Researcher: The target is a malectin domain-containing protein from bacteria, and the binder is a 64-residue minibinder.
Target sequence: MPNYLASVAASTAVVGADLFDGQVWARSPMNRALDGVACKGSAAAGDTQIEVYIDEVRVGDFYNNNTGFPNVDDLLPLERLGIPAGAQLRAIVRDAAATNPINVMVALEDV
Starting binder, the first "current lead": SLEEAIEALEGIIKFFQERAEELKDSKDPEDRALRYDIKIIIHILASILGELRKALRREKEANQ

Folding the sequences together gives this model.
Amino acid sequence: MPNYLASVAASTAVVGADLFDGQVWARSPMNRALDGVACKGSAAAGDTQIEVYIDEVRVGDFYNNNTGFPNVDDLLPLERLGIPAGAQLRAIVRDAAATNPINVMVALEDV
Amino acid sequence: SLEEAIEALEGIIKFFQERAEELKDSKDPEDRALRYDIKIIIHILASILGELRKALRREKEANQ
Repeated sequence: MPNYLASVAASTAVVGADLFDGQVWARSPMNRALDGVACKGSAAAGDTQIEVYIDEVRVGDFYNNNTGFPNVDDLLPLERLGIPAGAQLRAIVRDAAATNPINVMVALEDV
Repeated sequence: SLEEAIEALEGIIKFFQERAEELKDSKDPEDRALRYDIKIIIHILASILGELRKALRREKEANQ
């Protein structure tokens, strides 16, 4: 199952940015499922927040619990949330620390 | 206080992170189910902590 990473440099100025903007995997001609999300920020849990969308539909908020690059073990599992073909996956930064980049991983599978 | 609540919650999150780390290599289905539950708990606690940190920032700004 493929995992995709998006990153943005440490800055409070990134609030409002879409981390997945420009990523070729953010939109697919295939029906997909969102199987998990992991968010890393600073070492201070809760100081980094992203909000995930499928088109206009809000999936939820995801907060960091540590710093670094996510691995598969860091994924918060979801119940294979459906992503229709052609839908745009977005991750909007809602809060950010000035330290440590924001690193977000999503697990996406073709269905 | 908000500061005391944040500090307490940070300690609780650390406790659960350590418990999940102890279980990460176990093949026992009960341990794996427990670890899954612990990850969900950490997610919920981190979201609460995030909102408390925002509240603390607003409180400090209001007192300037």
Every structure and every binding outcome we discuss is a computer model's prediction, not a laboratory measurement. Take E51→T, in the binder's second helix. Can this variant out-bind the current lead?

Modeller: No, it is predicted to fall short, so E51 stays. In the current lead, E51 hydrogen-bonds to the target's Y63. T51 is left with only a marginal contact to that tyrosine. Threonine is also polar, but it is shorter and uncharged, so the likely reason is that it cannot replace the glutamate's hydrogen bond.

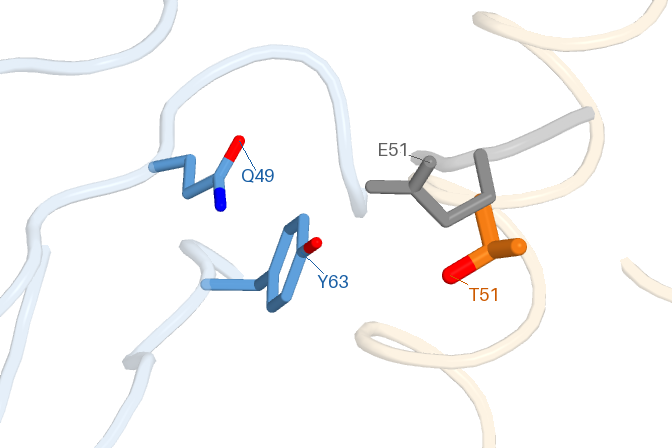
Close-up of E51→T, with the old side chain in gray, the new one in orange and target residues Q49 and Y63 in blue. In every panel, a dashed line is a polar contact in that particular model; some don't hold up in repeat predictions, and the text doesn't count them.

Researcher: Further along the same helix, does R57→N hurt the binder's binding?

Modeller: Yes, the model expects weaker binding, and R57 is kept. The arginine forms a salt bridge with the target's D95, while N57 has no steady contact with the target at all. Asparagine is polar but carries no charge, so the loss probably reflects the missing attraction to an acidic residue.

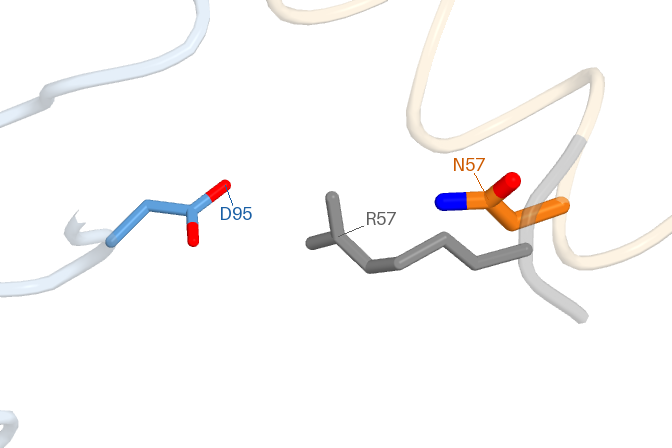
Close-up of R57→N beside target residue D95.

Researcher: Now the first helix. Consider A20→K. Does it raise, lower, or preserve binding to the target?

Modeller: It raises it, by prediction, and K20 joins the current lead. A20 makes no steady contact with the target. K20 reaches the target's D73, forming a salt bridge with it and a hydrogen bond to its backbone. D73 sits next to another acid, D74, so a positive charge plausibly suits this patch where a small neutral alanine offers nothing.

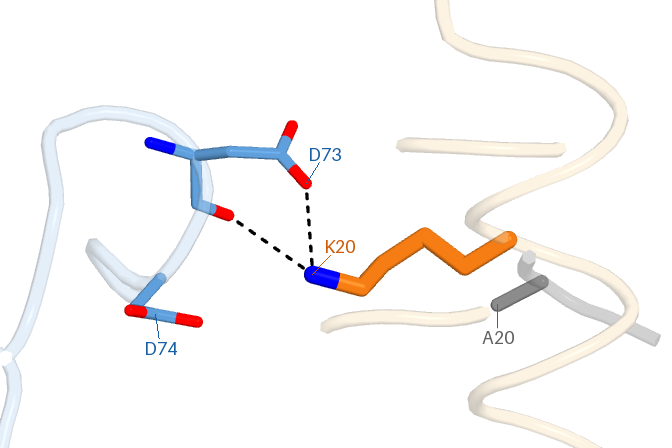
Close-up of A20→K near target residues D73 and D74.

Researcher: Next, a pair: E10→F in helix 1 + A46→W in helix 2. Does the double variant lose affinity for the target?

Modeller: Yes, a large loss of affinity is predicted, and neither substitution is carried forward. Before the change, both binder residues touch the target only lightly: E10 near A44, and A46 near G46, Y63, N64 and N65. With both aromatics in place, the model no longer settles on a reliable way for the binder to sit, so there are no new contacts to interpret. Two much larger side chains may simply not fit, but the pair cannot say which one matters more.

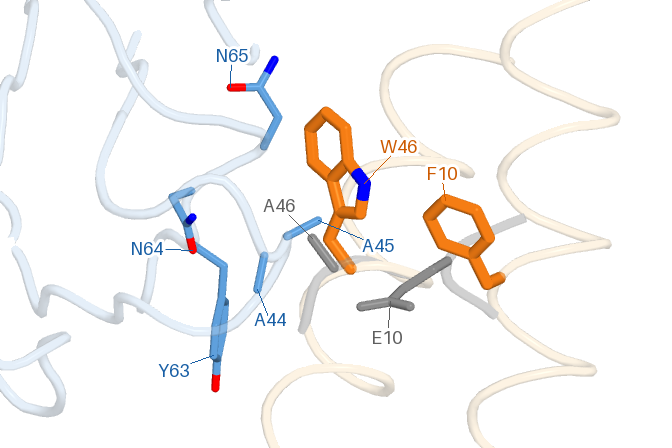
Close-up of E10→F and A46→W, with target residues A44, A45, Y63, N64 and N65.

Researcher: If we make Q17→L + K39→L, one in each helix, do we lose affinity?

Modeller: No, we are predicted to gain it, and both leucines enter the current lead. Q17 hydrogen-bonds to the backbone of the target's N65; L17 packs against N65 instead. K39 has only light contacts with V72, D73, L75, L76 and P77, whereas L39 packs against D74. The gain comes even though K20 loses its salt bridge with D73 in this model. Nonpolar packing may be worth more here than the polar contacts it replaces, though the two substitutions arrive together and cannot be ranked.

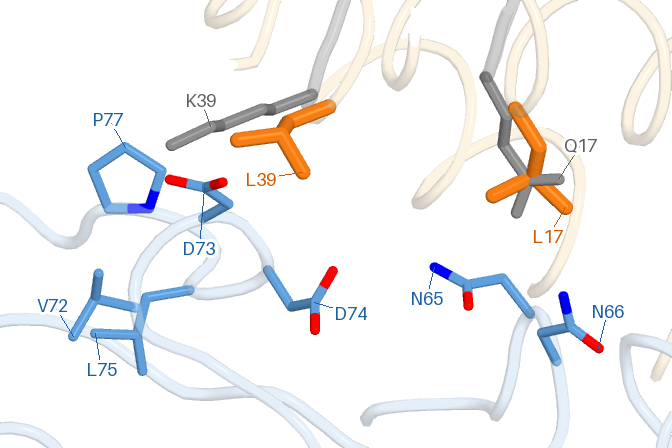
Close-up of Q17→L and K39→L among target residues N65, N66, V72, D73, D74, L75 and P77.

Researcher: Position 39 again, this time with a neighbor on the same helix: L39→F + R53→L. Can that variant out-bind the current lead?

Modeller: No, it is predicted to fall far short, and L39 and R53 both stay. In the current lead, L39 packs against the target's D74, while R53 hydrogen-bonds to the backbone of A45 and packs against D47. The variant has no dependable predicted pose, so what F39 and L53 would touch is unknown. Leucine at 53 certainly gives up a positive charge near D47, and phenylalanine at 39 adds bulk. Either could contribute, and this pair does not separate them.

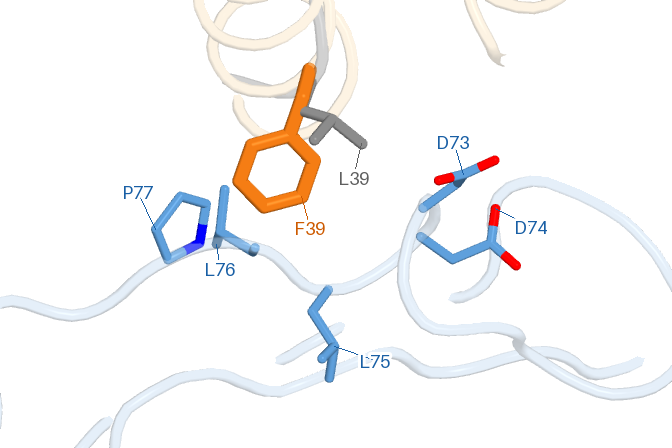
Close-up of L39→F, with the variant laid onto the earlier design's pose, near target residues D73, D74, L75, L76 and P77.

Researcher: Then take position 39 alone. Does L39→Y hurt the binder's binding?

Modeller: Yes, badly, according to the model, so the leucine stays. The contacts alone would not suggest it: Y39 hydrogen-bonds to the backbone of the target's D74 and packs against D74, L75 and L76, more than L39 manages. Meanwhile, L17 in the other helix loses its packing on N65. One inference is that the larger tyrosine gains its own contacts at the expense of the fit elsewhere.

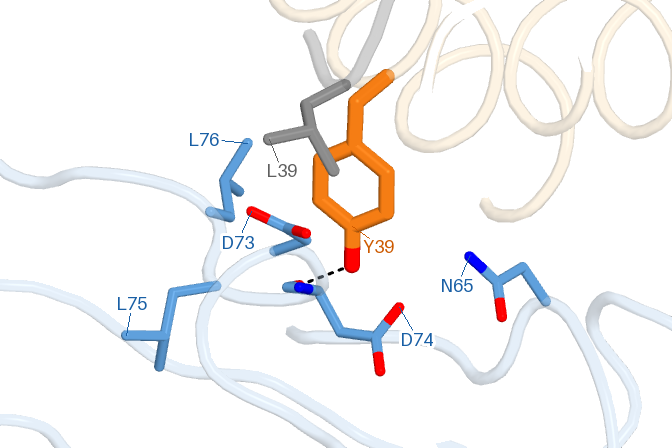
Close-up of L39→Y, with target residues N65, D73, D74, L75 and L76.

Researcher: Back to the far end of helix 2. Consider R57→E. Does it raise, lower, or preserve binding to the target?

Modeller: It lowers it, by prediction, and R57 is retained. The salt bridge to the target's D95 disappears, and E57 finds no steady partner. Y36, elsewhere on the binder, also stops packing against P77. Replacing a positive charge with a negative one opposite an aspartate is the probable cause, since like charges repel.

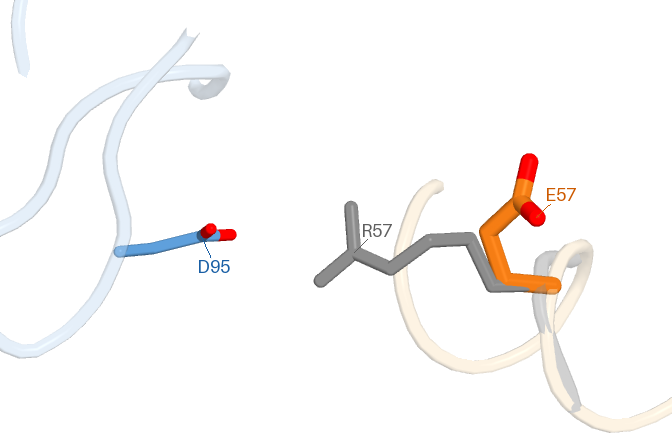
Close-up of R57→E beside target residue D95.

Researcher: Does the L17→K + R53→V variant lose affinity for the target?

Modeller: Yes, a large loss is expected, and the current lead is unchanged. L17 packs against the target's N65; K17 swaps that for hydrogen bonds to the backbones of A43 and N65. R53 gives up its hydrogen bond to the backbone of A45 and its packing on D47, and V53 makes no steady contact. Valine is too short and nonpolar to do the arginine's job, which may explain part of the drop, but the share belonging to K17 is unresolved.

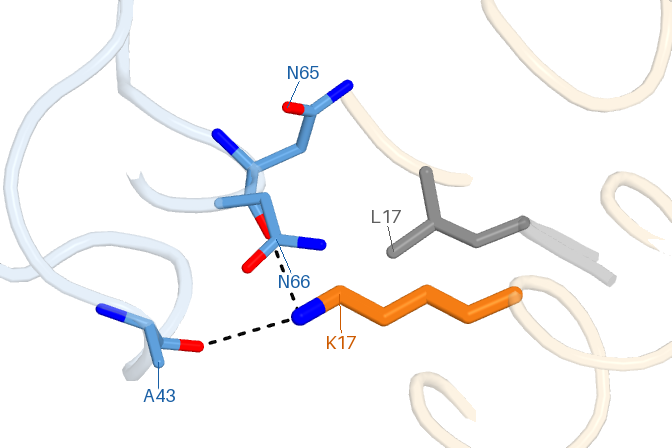
Close-up of L17→K, with target residues A43, N65 and N66.

Researcher: If we make L9→V in helix 1, do we lose affinity?

Modeller: No, the prediction is a gain, and V9 goes into the current lead. The contacts do not explain it. Neither L9 nor V9 steadily touches the target. Elsewhere, A46 now packs against the target's Y63, while L17 loses its packing on N65, so the visible changes point both ways.

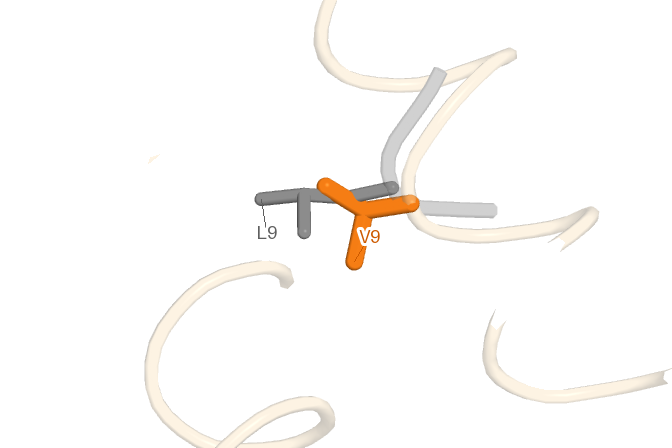
Close-up of L9→V, where no target residue lies close enough to be drawn.

Researcher: Now two positions in helix 2: R35→F + S47→T. Can this variant out-bind the current lead?

Modeller: Yes, it is predicted to, and both substitutions are carried forward. R35 hydrogen-bonds to the backbone of the target's D73; F35 packs against D73 instead. Position 47 packs against Y63 both before and after. Around them, K24 gains packing on D73 and K54 gains a hydrogen bond to Y63, while A46 loses its packing on Y63 and E21 comes close to D74, an unfavorable pairing of like charges. The extra packing may outweigh the losses, but the credit belongs to the pair.

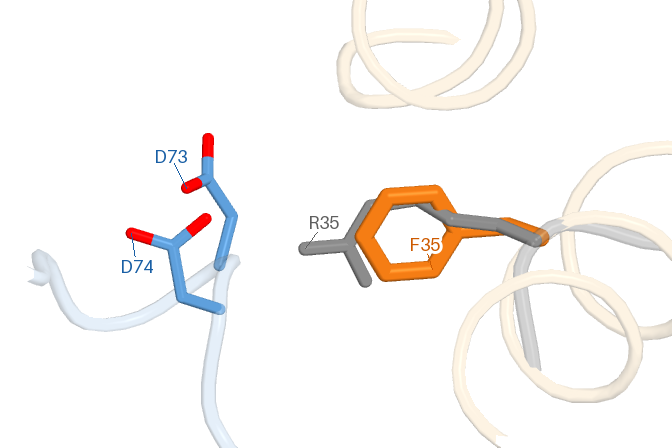
Close-up of R35→F near target residues D73 and D74.

Researcher: Does R57→F hurt the binder's binding?

Modeller: Yes, severely, in the model's estimate, so R57 stays. The arginine's salt bridge with the target's D95 has no counterpart in an uncharged aromatic ring. The model also finds no trustworthy pose for this variant, so any new contacts of F57 cannot be read. The missing positive charge is the simplest explanation.

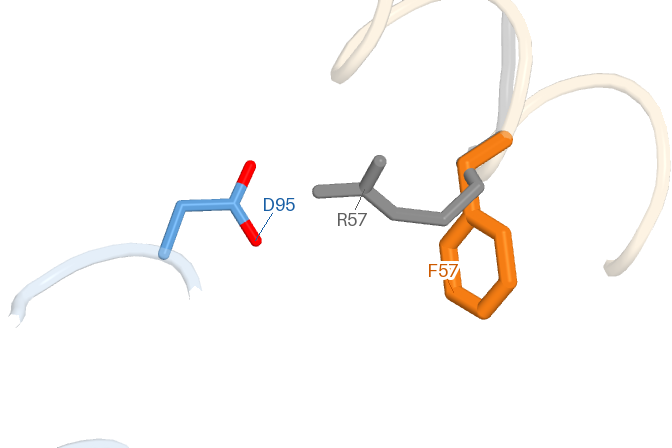
Close-up of R57→F, with the variant laid onto the earlier design's pose, beside target residue D95.

Researcher: Consider K24→G in helix 1 + R53→P in helix 2. Does the pair raise, lower, or preserve binding to the target?

Modeller: It lowers it greatly, by prediction, and K24 and R53 are both kept. K24 packs against the target's D73 and forms a salt bridge with it. R53 hydrogen-bonds to the backbone of A45 and packs against D47. The variant's placement on the target is too uncertain to list replacements. Both substitutions remove a positive charge that sits near an aspartate, a plausible shared cause, though their separate effects are unknown.

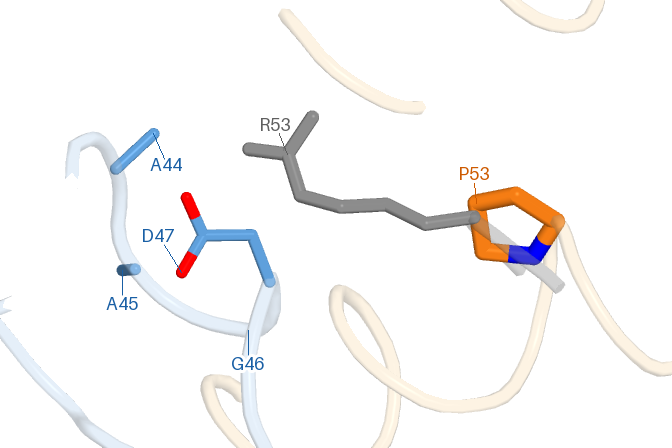
Close-up of R53→P, with the variant laid onto the earlier design's pose, near target residues A44, A45, G46 and D47.

Researcher: Does the R57→L variant lose affinity for the target?

Modeller: Yes, a large loss is predicted, and the arginine remains. L57 makes no steady contact, so the salt bridge with the target's D95 goes unreplaced. Other contacts vanish too: L17 with N66, A46 with N65, and L49 with G46. A nonpolar side chain cannot answer D95's charge, which is probably where the trouble starts.

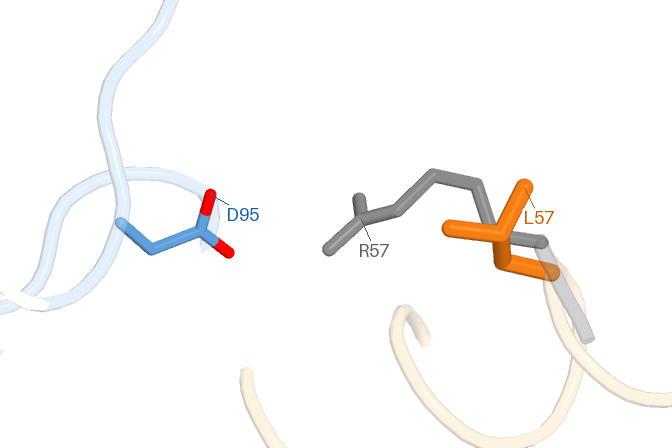
Close-up of R57→L beside target residue D95.

Researcher: If we make A46→Q by itself, do we lose affinity?

Modeller: Yes, affinity is predicted to fall sharply, and A46 stays. The alanine packs against the target's N65. With glutamine there, the predicted pose is no longer reliable, so its contacts are unknown. Glutamine is both larger and more polar than alanine; size is a reasonable suspect at a position that sits against the target.

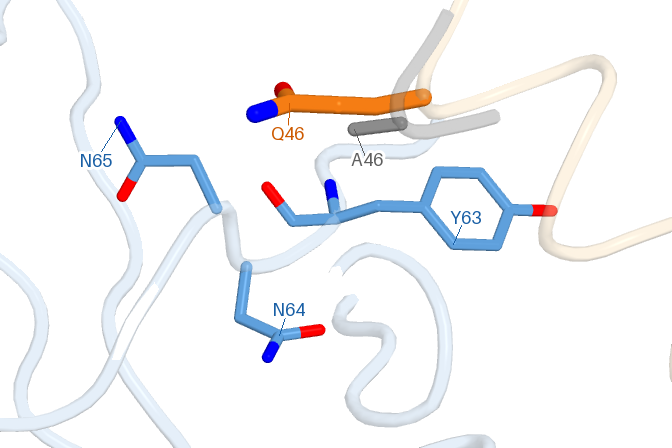
Close-up of A46→Q near target residues Y63, N64 and N65.

Researcher: And Y36→F + T47→D, both in helix 2: can that variant out-bind the current lead?

Modeller: No, it is predicted to fall far short, and Y36 and T47 are kept. Y36 packs against the target's P77, and T47 packs against Y63. The model gives no pose firm enough to show what F36 and D47 do. Y36→F removes only a hydroxyl, while T47→D introduces a negative charge, so the aspartate may be the more disruptive change, but nothing here isolates it.

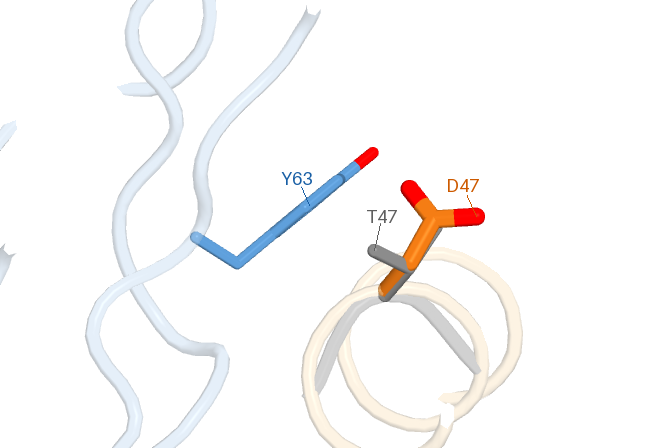
Close-up of T47→D, with the variant laid onto the earlier design's pose, beside target residue Y63.

Researcher: Does K20→E hurt the binder's binding?

Modeller: Yes, a great deal, by prediction, so K20 stays. The lysine forms salt bridges with the target's D73 and D74; E20 instead places a negative charge close to D74. R32 picks up a salt bridge with D73, but K24 loses its packing on D73 and Y36 its packing on P77. Repulsion between like charges is the likely reason, and the new R32 contact does not make up for it.

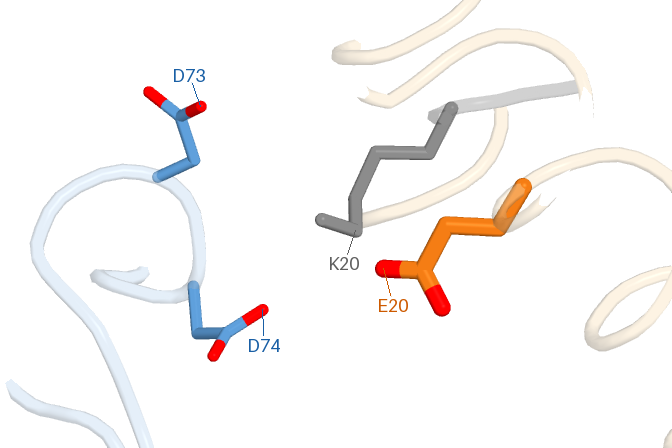
Close-up of K20→E near target residues D73 and D74.

Researcher: Where does that leave the design?

Modeller: The best design is the current lead carrying L9→V, Q17→L, A20→K, R35→F, K39→L and S47→T. It is predicted to bind far better than the start.
Final binder: SLEEAIEAVEGIIKFFLERKEELKDSKDPEDRALFYDILIIIHILATILGELRKALRREKEANQ

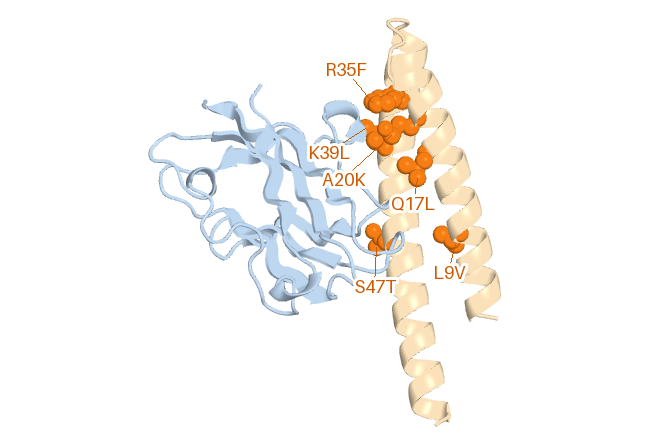
The whole final complex, with the target in pale blue, the binder in pale orange and the side chains that differ from the start shown as orange spheres.

Researcher: So what does this target want from a binder?

Modeller: The predictions favor positive charge opposite its acidic residues. The clearest case is position 57, where arginine pairs with D95 and asparagine, glutamate, phenylalanine and leucine all do worse. Position 20 agrees: lysine beside D73 and D74 improves on alanine, and glutamate there is strongly disfavored. K24 and R53 look valuable for similar reasons, but they were changed only alongside other residues.

Between the charges, the predictions favor side chains of the right size. Leucine suits position 39, where tyrosine alone is much worse and phenylalanine fails in a pair. Position 46 is best left as alanine, since glutamine alone is much worse and tryptophan fares badly in a pair. Leucine at 17 and phenylalanine at 35 look favorable, each with the doubt that it arrived with a partner. Near Y63, keep E51 for its hydrogen bond and a small, uncharged residue at 47, though the case against aspartate there is also from a pair.

What to avoid, then, is negative charge facing D73, D74 or D95, and extra bulk at 39 or 46. More contacts do not guarantee a better prediction, as tyrosine at 39 shows, and the benefit of valine at 9 remains unexplained.